# Shaping a nanobody against Campanilevirus glutaredoxin

A leucine on a strand of Campanilevirus glutaredoxin, the target here, lies where the antigen-binding loops (CDRs) of the starting nanobody converge. Other nonpolar side chains sit nearby, along with charged and polar residues from the target's loops and a helix. All structures and binding effects described below come from computation, not from experiment.

Target sequence: MITIMSKEGCPYCERAIKISEIRGVNHLVLKLGSDFSREEMIAKAPKGHETFPLILDHKDQPIGGFKEYSEWLVNGGK

Starting nanobody: QVQLVETGGGLVQPGGSLRLSCTASGFTMSNKHLTWYRQAPGKQRELVAVIKPRQGRENYTDSVRGRFTISRDNTKNMVYLQMNSLKPEDTAVYYCNVGFNSSWGQGTQVTVSS

Structure prediction before any mutation:
Amino acid sequence: MITIMSKEGCPYCERAIKISEIRGVNHLVLKLGSDFSREEMIAKAPKGHETFPLILDHKDQPIGGFKEYSEWLVNGGK
Amino acid sequence: QVQLVETGGGLVQPGGSLRLSCTASGFTMSNKHLTWYRQAPGKQRELVAVIKPRQGRENYTDSVRGRFTISRDNTKNMVYLQMNSLKPEDTAVYYCNVGFNSSWGQGTQVTVSS
């Protein structure tokens, strides 16, 4: 199960959710404010990543944003 | 300071059941997602189940879906994991967490042995 840390009004968050649905990837969507704070997202993120989405792998480790997630999926999710 | 105490682990036969409990202290968890993780020997810790603060918001890793149930009691600051139909691959130390808290408890050992 991968985790999508998202926010309201985020087109790349919506794309990450959509590609997960299309590819049948088990995913959890968390929302900024209701599920976590910006500080919590920054603490989980790779150095220098302060934008949404942030995607975490099944070990709660950062994959990155939408681009990194798309590349990760193409590489077999490993 | 946040303290997490996991309990309820033990040795069971395949097909058996256990109920894990986690007591959280040092904060209010009513607005936080609650998560169970597990770590098998020589493996990294992995997500098992999550329950969001809002209703109808549980999710599970595929290998436990339909067998495990996460629940919460905000009045007691507790989170639970009901584990049914246990398999040898469920053998691990189980950890709870509240939000993205960086401090971990000692965990509770679950051993499923045929």

Residues are numbered sequentially along each chain, not by an antibody scheme. Each variant is built on the best design so far, called the reference, and compared with it. The starting nanobody is the first reference.

## The loops around target L30

Problem: Binder H33, in CDR1, rests on target L30. Binder K52, in CDR2, lies against target L28 and L30, hydrogen bonds to the V29 backbone and forms a salt bridge with D35. What does H33Y/K52A do?

Solution: Computed binding goes down, so the reference stays. Y33 still rests on L30, but A52 only grazes L30 and D35. Binder P53, R57 and N59 pick up contacts with target D35, the V29 backbone and L28 respectively, while binder F100 loses L30. Removing the lysine's interactions is a plausible cause, though the mutations cannot be judged separately.

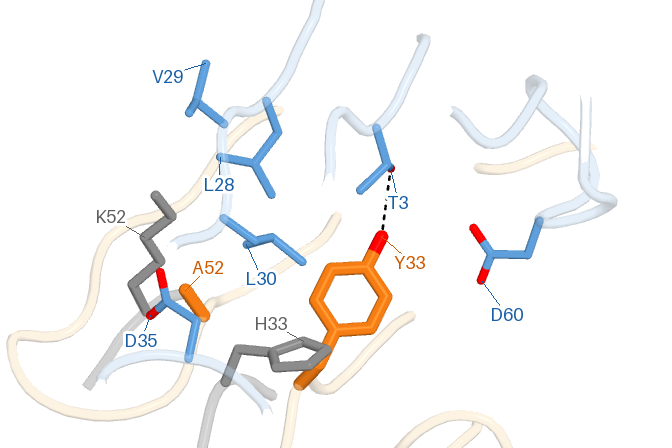
H33Y/K52A near target L28, V29, L30 and D35, with old side chains in gray, new ones in orange and target residues in blue. The close-ups each come from a single predicted structure, whose polar contacts are dashed; the description keeps to bonds found in a majority of the models.

Problem: Binder F100, in CDR3, nestles against target M5, L30, F36, K44 and L56. How does F100K fare?

Solution: It is predicted to impair binding. K100 touches K44 and forms a salt bridge with target D60, but leaves M5, L30, F36 and L56. The new charge pair apparently cannot repay the lost nonpolar packing.

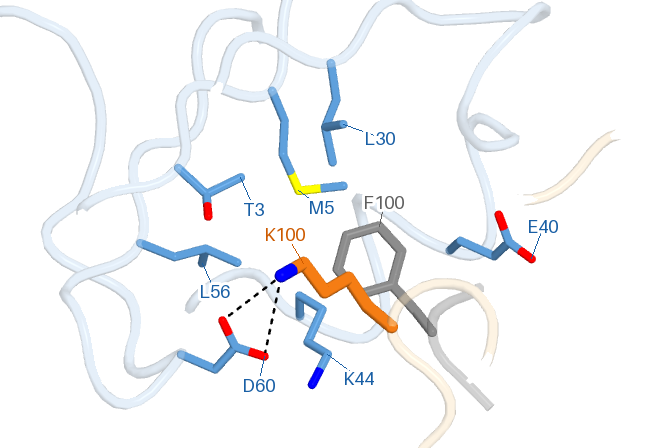
F100K among target M5, L30, K44, L56 and D60.

Problem: Binder K52 engages the target's L28–L30 stretch and D35, while F100 covers the patch around target M5. What follows from K52A/F100L?

Solution: Predicted binding is much weaker. The nanobody cannot be placed reliably, so its new contacts are unknown. Trimming both side chains may remove too much of the interface, but neither mutation can be singled out.

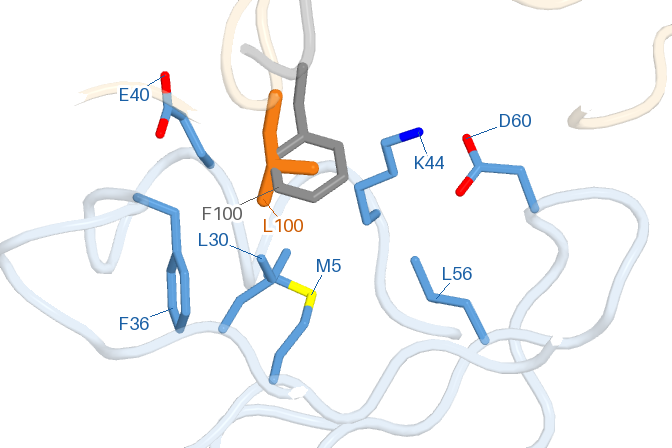
The F100L mutation of this variant, with target M5, L30, F36 and L56.

## CDR2 and CDR3

Problem: Binder N59, in CDR2, touches target M1 and hydrogen bonds to the H27 backbone. What happens when it changes along with the ring on the M5 patch, in N59R/F100I?

Solution: Computed binding falls steeply, and no dependable structure of the complex emerges. Arginine may be too bulky near the target backbone, and branched isoleucine may cover the patch poorly. Either or both could be responsible.

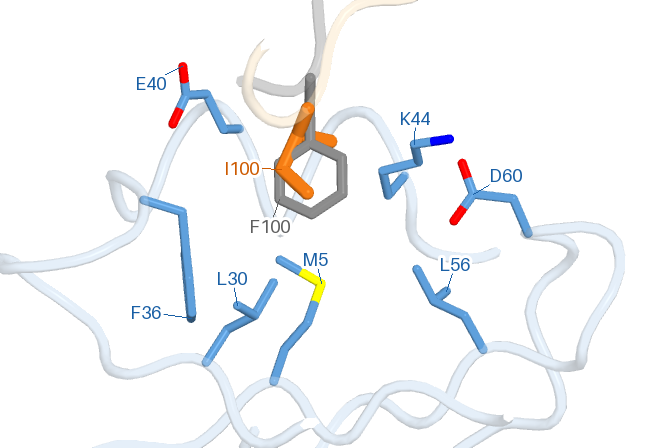
The F100I mutation of this variant, with target M5, L30, F36 and L56.

Problem: F100Y adds a hydroxyl to the binder ring that meets target M5, L30, F36, K44 and L56. What is the effect?

Solution: Predicted binding is about the same, and the reference keeps F100. Y100 retains M5, L30, K44 and L56, and exchanges F36 for E40. The shared aromatic ring probably does the work, with no clear net benefit from the hydroxyl.

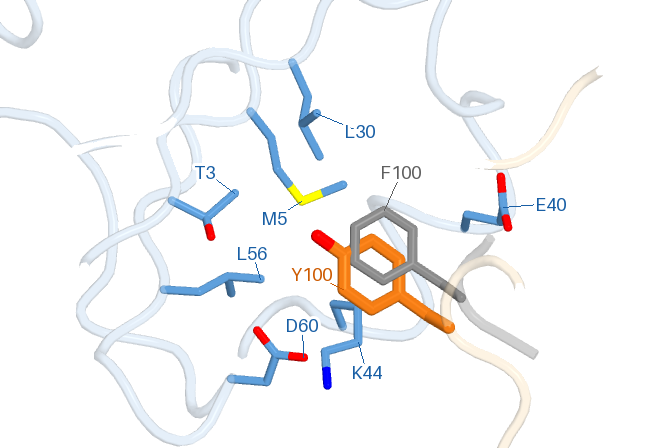
F100Y beside target M5, L30, E40, K44 and L56.

Problem: Binder N59 sits against target M1 and bonds to the backbone of H27. How does N59D, similar in shape but negatively charged, compare?

Solution: It is predicted to impair binding severely, and the binding mode becomes uncertain. Asparagine's amide can donate a hydrogen bond, whereas aspartate's carboxylate cannot and is costly to strip of water. Either difference could matter next to the target backbone.

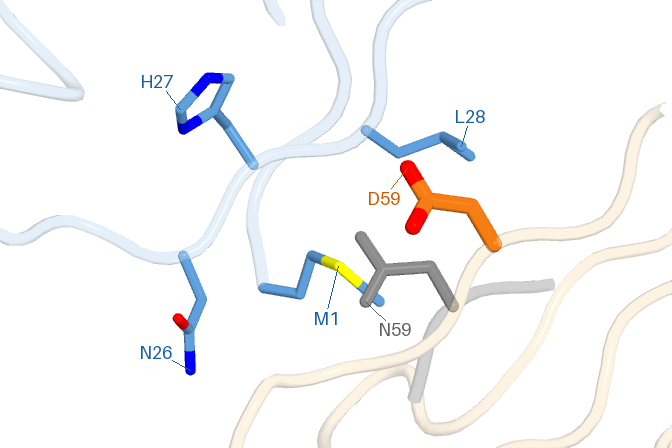
N59D with target M1, N26, H27 and L28.

Problem: Binder K52 contacts target L28, L30, the V29 backbone and D35. What does K52R, which keeps the positive charge, bring?

Solution: Computed binding is essentially unchanged, so K52 stays. R52 keeps the leucine packing and the bond to V29, but lacks the salt bridge to D35. This suggests that the bridge is dispensable when a long side chain still lies along the strand and bonds to it.

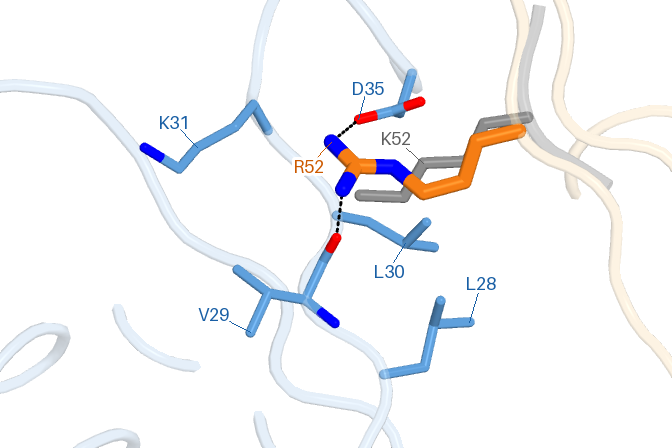
K52R alongside target L28, V29, L30 and D35.

Problem: Binder P53, in CDR2, only skims target S34 and D35, while F100 lies on the M5 patch. What comes of P53K/F100S?

Solution: Predicted binding is far weaker, with no trustworthy placement of the nanobody. Small, polar serine is unlikely to replace a ring's packing, although the loss of proline could also disturb CDR2.

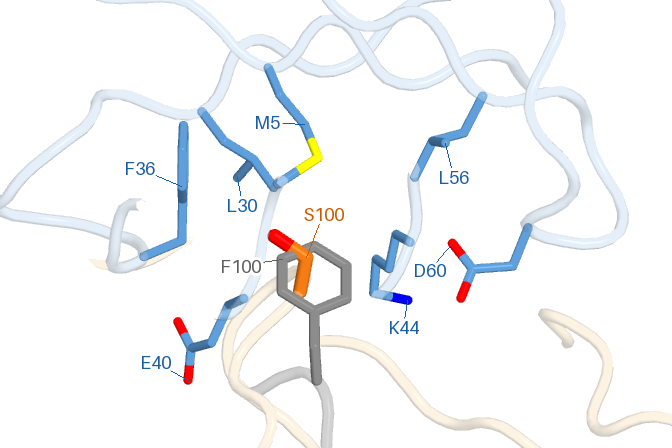
The F100S mutation of this variant, with target M5, L30, F36 and L56.

## Facing the target's H27–L30 strand

Problem: N59P puts proline where the binder meets target M1 and the H27 backbone. How does the prediction respond?

Solution: Computed binding goes down, and the new contacts cannot be read with confidence. Proline restricts the backbone and, like aspartate, offers no side-chain hydrogen bond donor. Both results hint that asparagine's amide suits this position in the starting design.

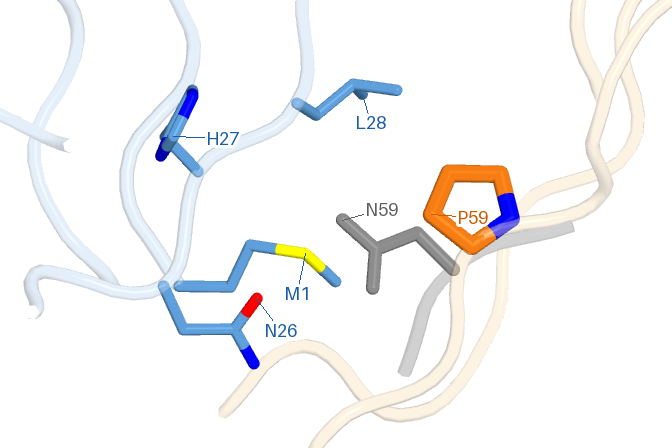
N59P near target M1, N26, H27 and L28.

Problem: Binder V50, in CDR2, leans on target L28. What does V50S do?

Solution: The mutation is predicted to impair binding greatly, leaving the geometry of the complex unresolved. Serine is smaller and polar, so it probably makes a poor partner for the leucine.

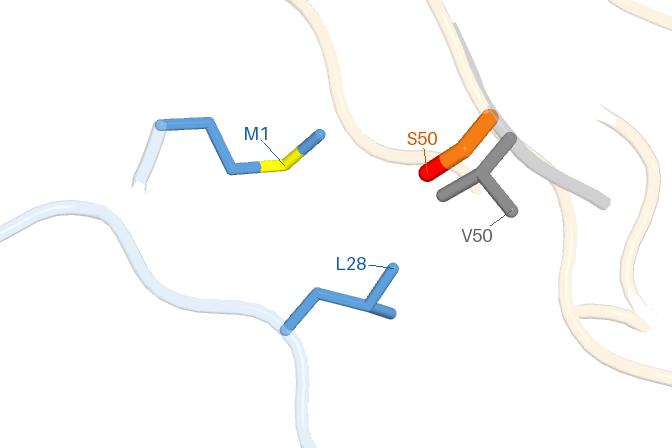
V50S with target M1 and L28.

Problem: Binder H33 lies against target L30. How does H33Q fare?

Solution: Computed binding drops sharply, and no reliable arrangement of the partners is found. A flexible, polar amide may cover L30 less well than histidine's compact ring.

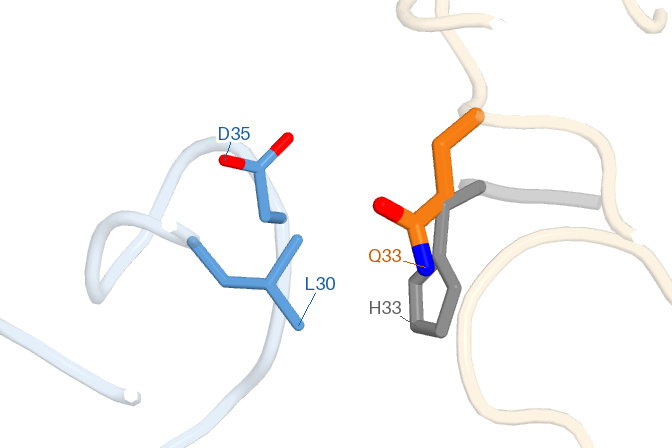
H33Q near target L30 and D35.

Problem: V50Y replaces the binder valine on target L28 with a large aromatic residue. What is the result?

Solution: Predicted binding is much weaker, and the nanobody's position is uncertain. Tyrosine may crowd the interface. Taken with V50S, this suggests a snug space suited to a modest nonpolar side chain.

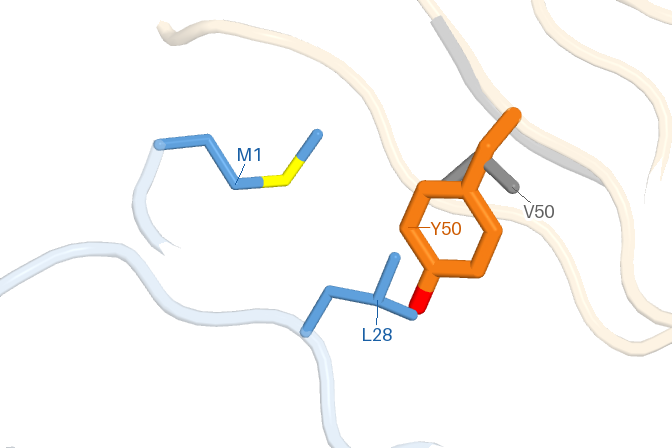
V50Y with target M1 and L28.

## Around the target's G33–F36 loop

Problem: Binder N31, in CDR1, makes only glancing contact with target S34. What does N31I change?

Solution: It is predicted to improve binding, and this variant becomes the reference. I31 also just brushes S34, so the contacts do not explain the gain.

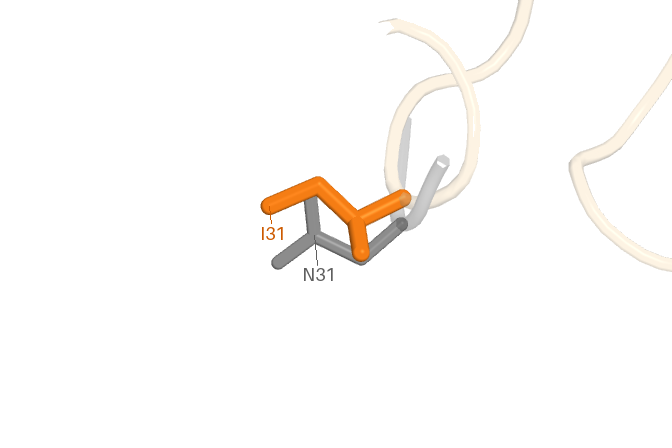
N31I, with no target residue near enough to be drawn.

Problem: In the reference carrying N31I, binder H33 only grazes target L30 and D35, and P53 skims S34 and D35. What does H33L/P53V do?

Solution: Computed binding goes up, and both mutations join the reference. L33 settles against L30, while V53 has no lasting target contact. Binder K32 and K52 now press against target D35. Binder N59 gains packing on L28 but loses its hydrogen bonds to N26 and the H27 backbone, so those bonds are not essential in this setting.

A nonpolar partner for L30 could explain the gain and would fit the H33Q result. However, replacing proline may also let CDR2 adjust, so the credit belongs to the pair.

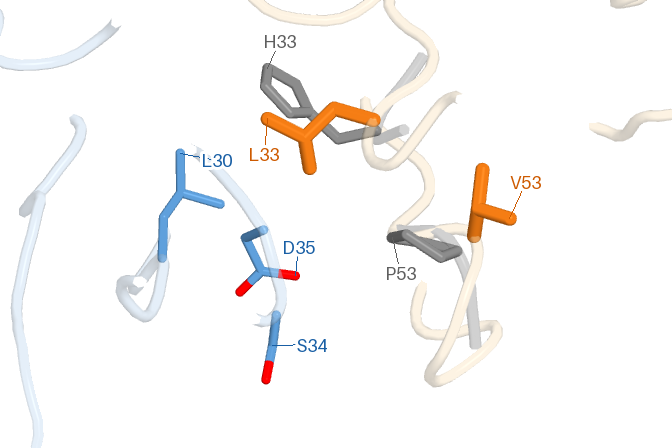
H33L/P53V near target L30, S34 and D35.

Problem: Binder K32, which forms a salt bridge with target E40 in the starting design, now rests against D35. How does K32R compare?

Solution: Predicted binding holds about level, and K32 is retained. R32 hydrogen bonds to the target's G33 backbone, touches S34, D35 and F36, and forms a salt bridge with E40. The cost of ordering and desolvating the arginine may offset these extra contacts.

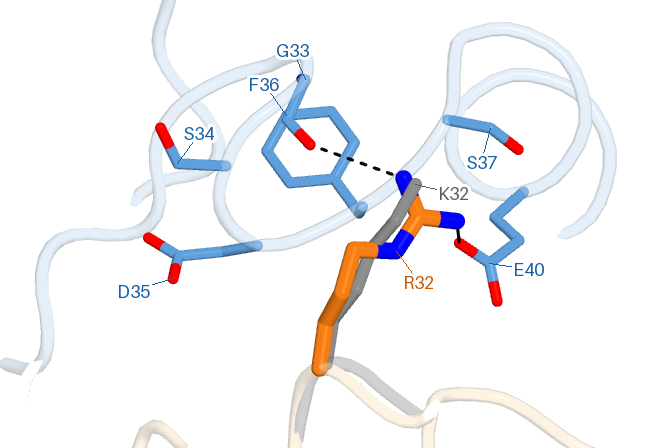
K32R beside target G33, S34, D35, F36 and E40.

## The M5 patch and the CDR2 rim

Problem: In the current reference, binder F100 meets target M5, L30, F36, E40 and K44. What happens with F100M, which is nonpolar but flexible?

Solution: Predicted binding is weaker, so F100 remains. M100 keeps M5, E40 and K44 but misses L30 and F36. Elsewhere, binder Y37 loses its hydrogen bond to target D60, and N59 gives up L28 while regaining the H27 backbone. As the other variants at position 100 suggest, a broad ring seems to span this patch better than a chain does.

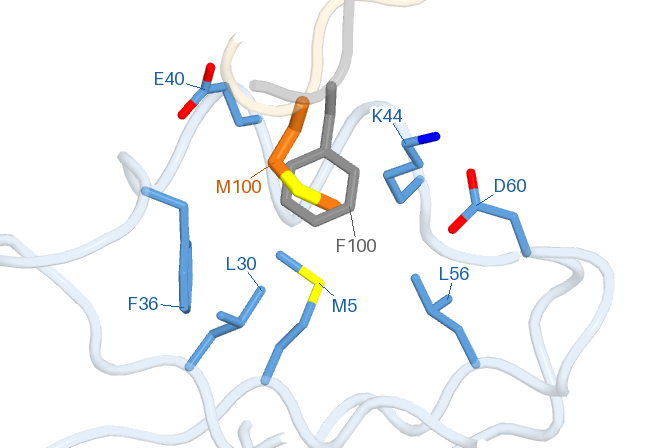
F100M among target M5, L30, F36, E40 and K44.

Problem: Binder R57, in CDR2, has no persistent contact with the target. What does the charge reversal R57E do?

Solution: Predicted binding is stronger, and the mutation is carried forward. E57 has no persistent target contact either, but binder Q55 gains a hydrogen bond to target D35. The effect is probably indirect, perhaps through the shape or charge balance of CDR2.

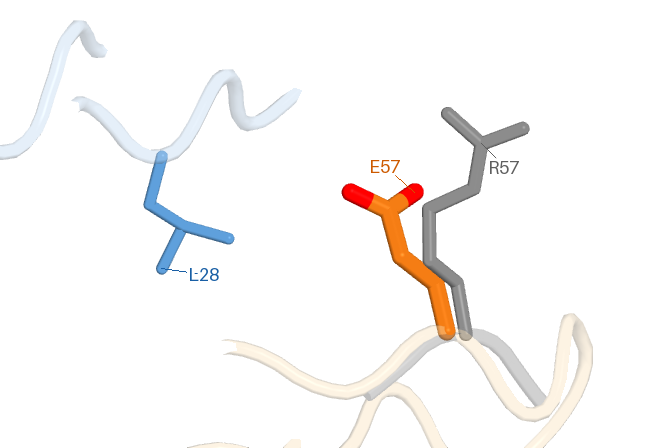
R57E with target L28.

## The whole interface

The best design overall is N31I/H33L/P53V/R57E. Its predicted binding is far stronger than that of the starting nanobody, and its interface is modelled with confidence.

Final nanobody: QVQLVETGGGLVQPGGSLRLSCTASGFTMSIKLLTWYRQAPGKQRELVAVIKVRQGEENYTDSVRGRFTISRDNTKNMVYLQMNSLKPEDTAVYYCNVGFNSSWGQGTQVTVSS

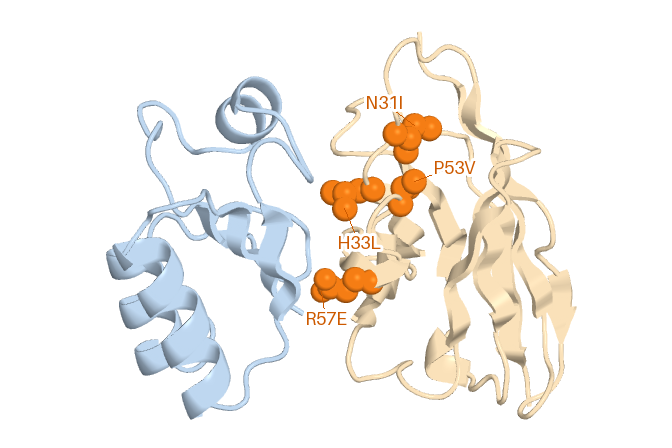
The final complex, with the target in pale blue, the binder in pale orange and the N31I/H33L/P53V/R57E side chains as orange spheres.

The predictions favor a binder that fits the target's nonpolar surface closely. Binder position 100 does best with an aromatic ring, phenylalanine or tyrosine, over target M5, L30, K44 and L56. Valine at 50 suits target L28, and leucine at 33, tested only with valine at 53, suits target L30. Position 52 accepts lysine or arginine, both long enough to bond to the target's V29 backbone. At 59, beside target M1 and L28, asparagine is preferred to the alternatives tried.

The framework also carries part of the modelled interface, although no variant tests it. Binder Y37 hydrogen bonds to target D60, Q44 to K59, and the L47 backbone to that of H58. Binder Y60, D62 and R65 gather around target N26.

At the edges, the predictions favor isoleucine at 31 and glutamate at 57, despite little or no direct contact. They disfavor removing the ring at 100, placing a small polar or bulky residue at 50, and using glutamine at 33 or aspartate or proline at 59. Alanine at 52 is also suspect, though it appears only alongside other mutations. Computed binding is best served by keeping the nonpolar packing intact, and a new salt bridge is no assurance of a gain.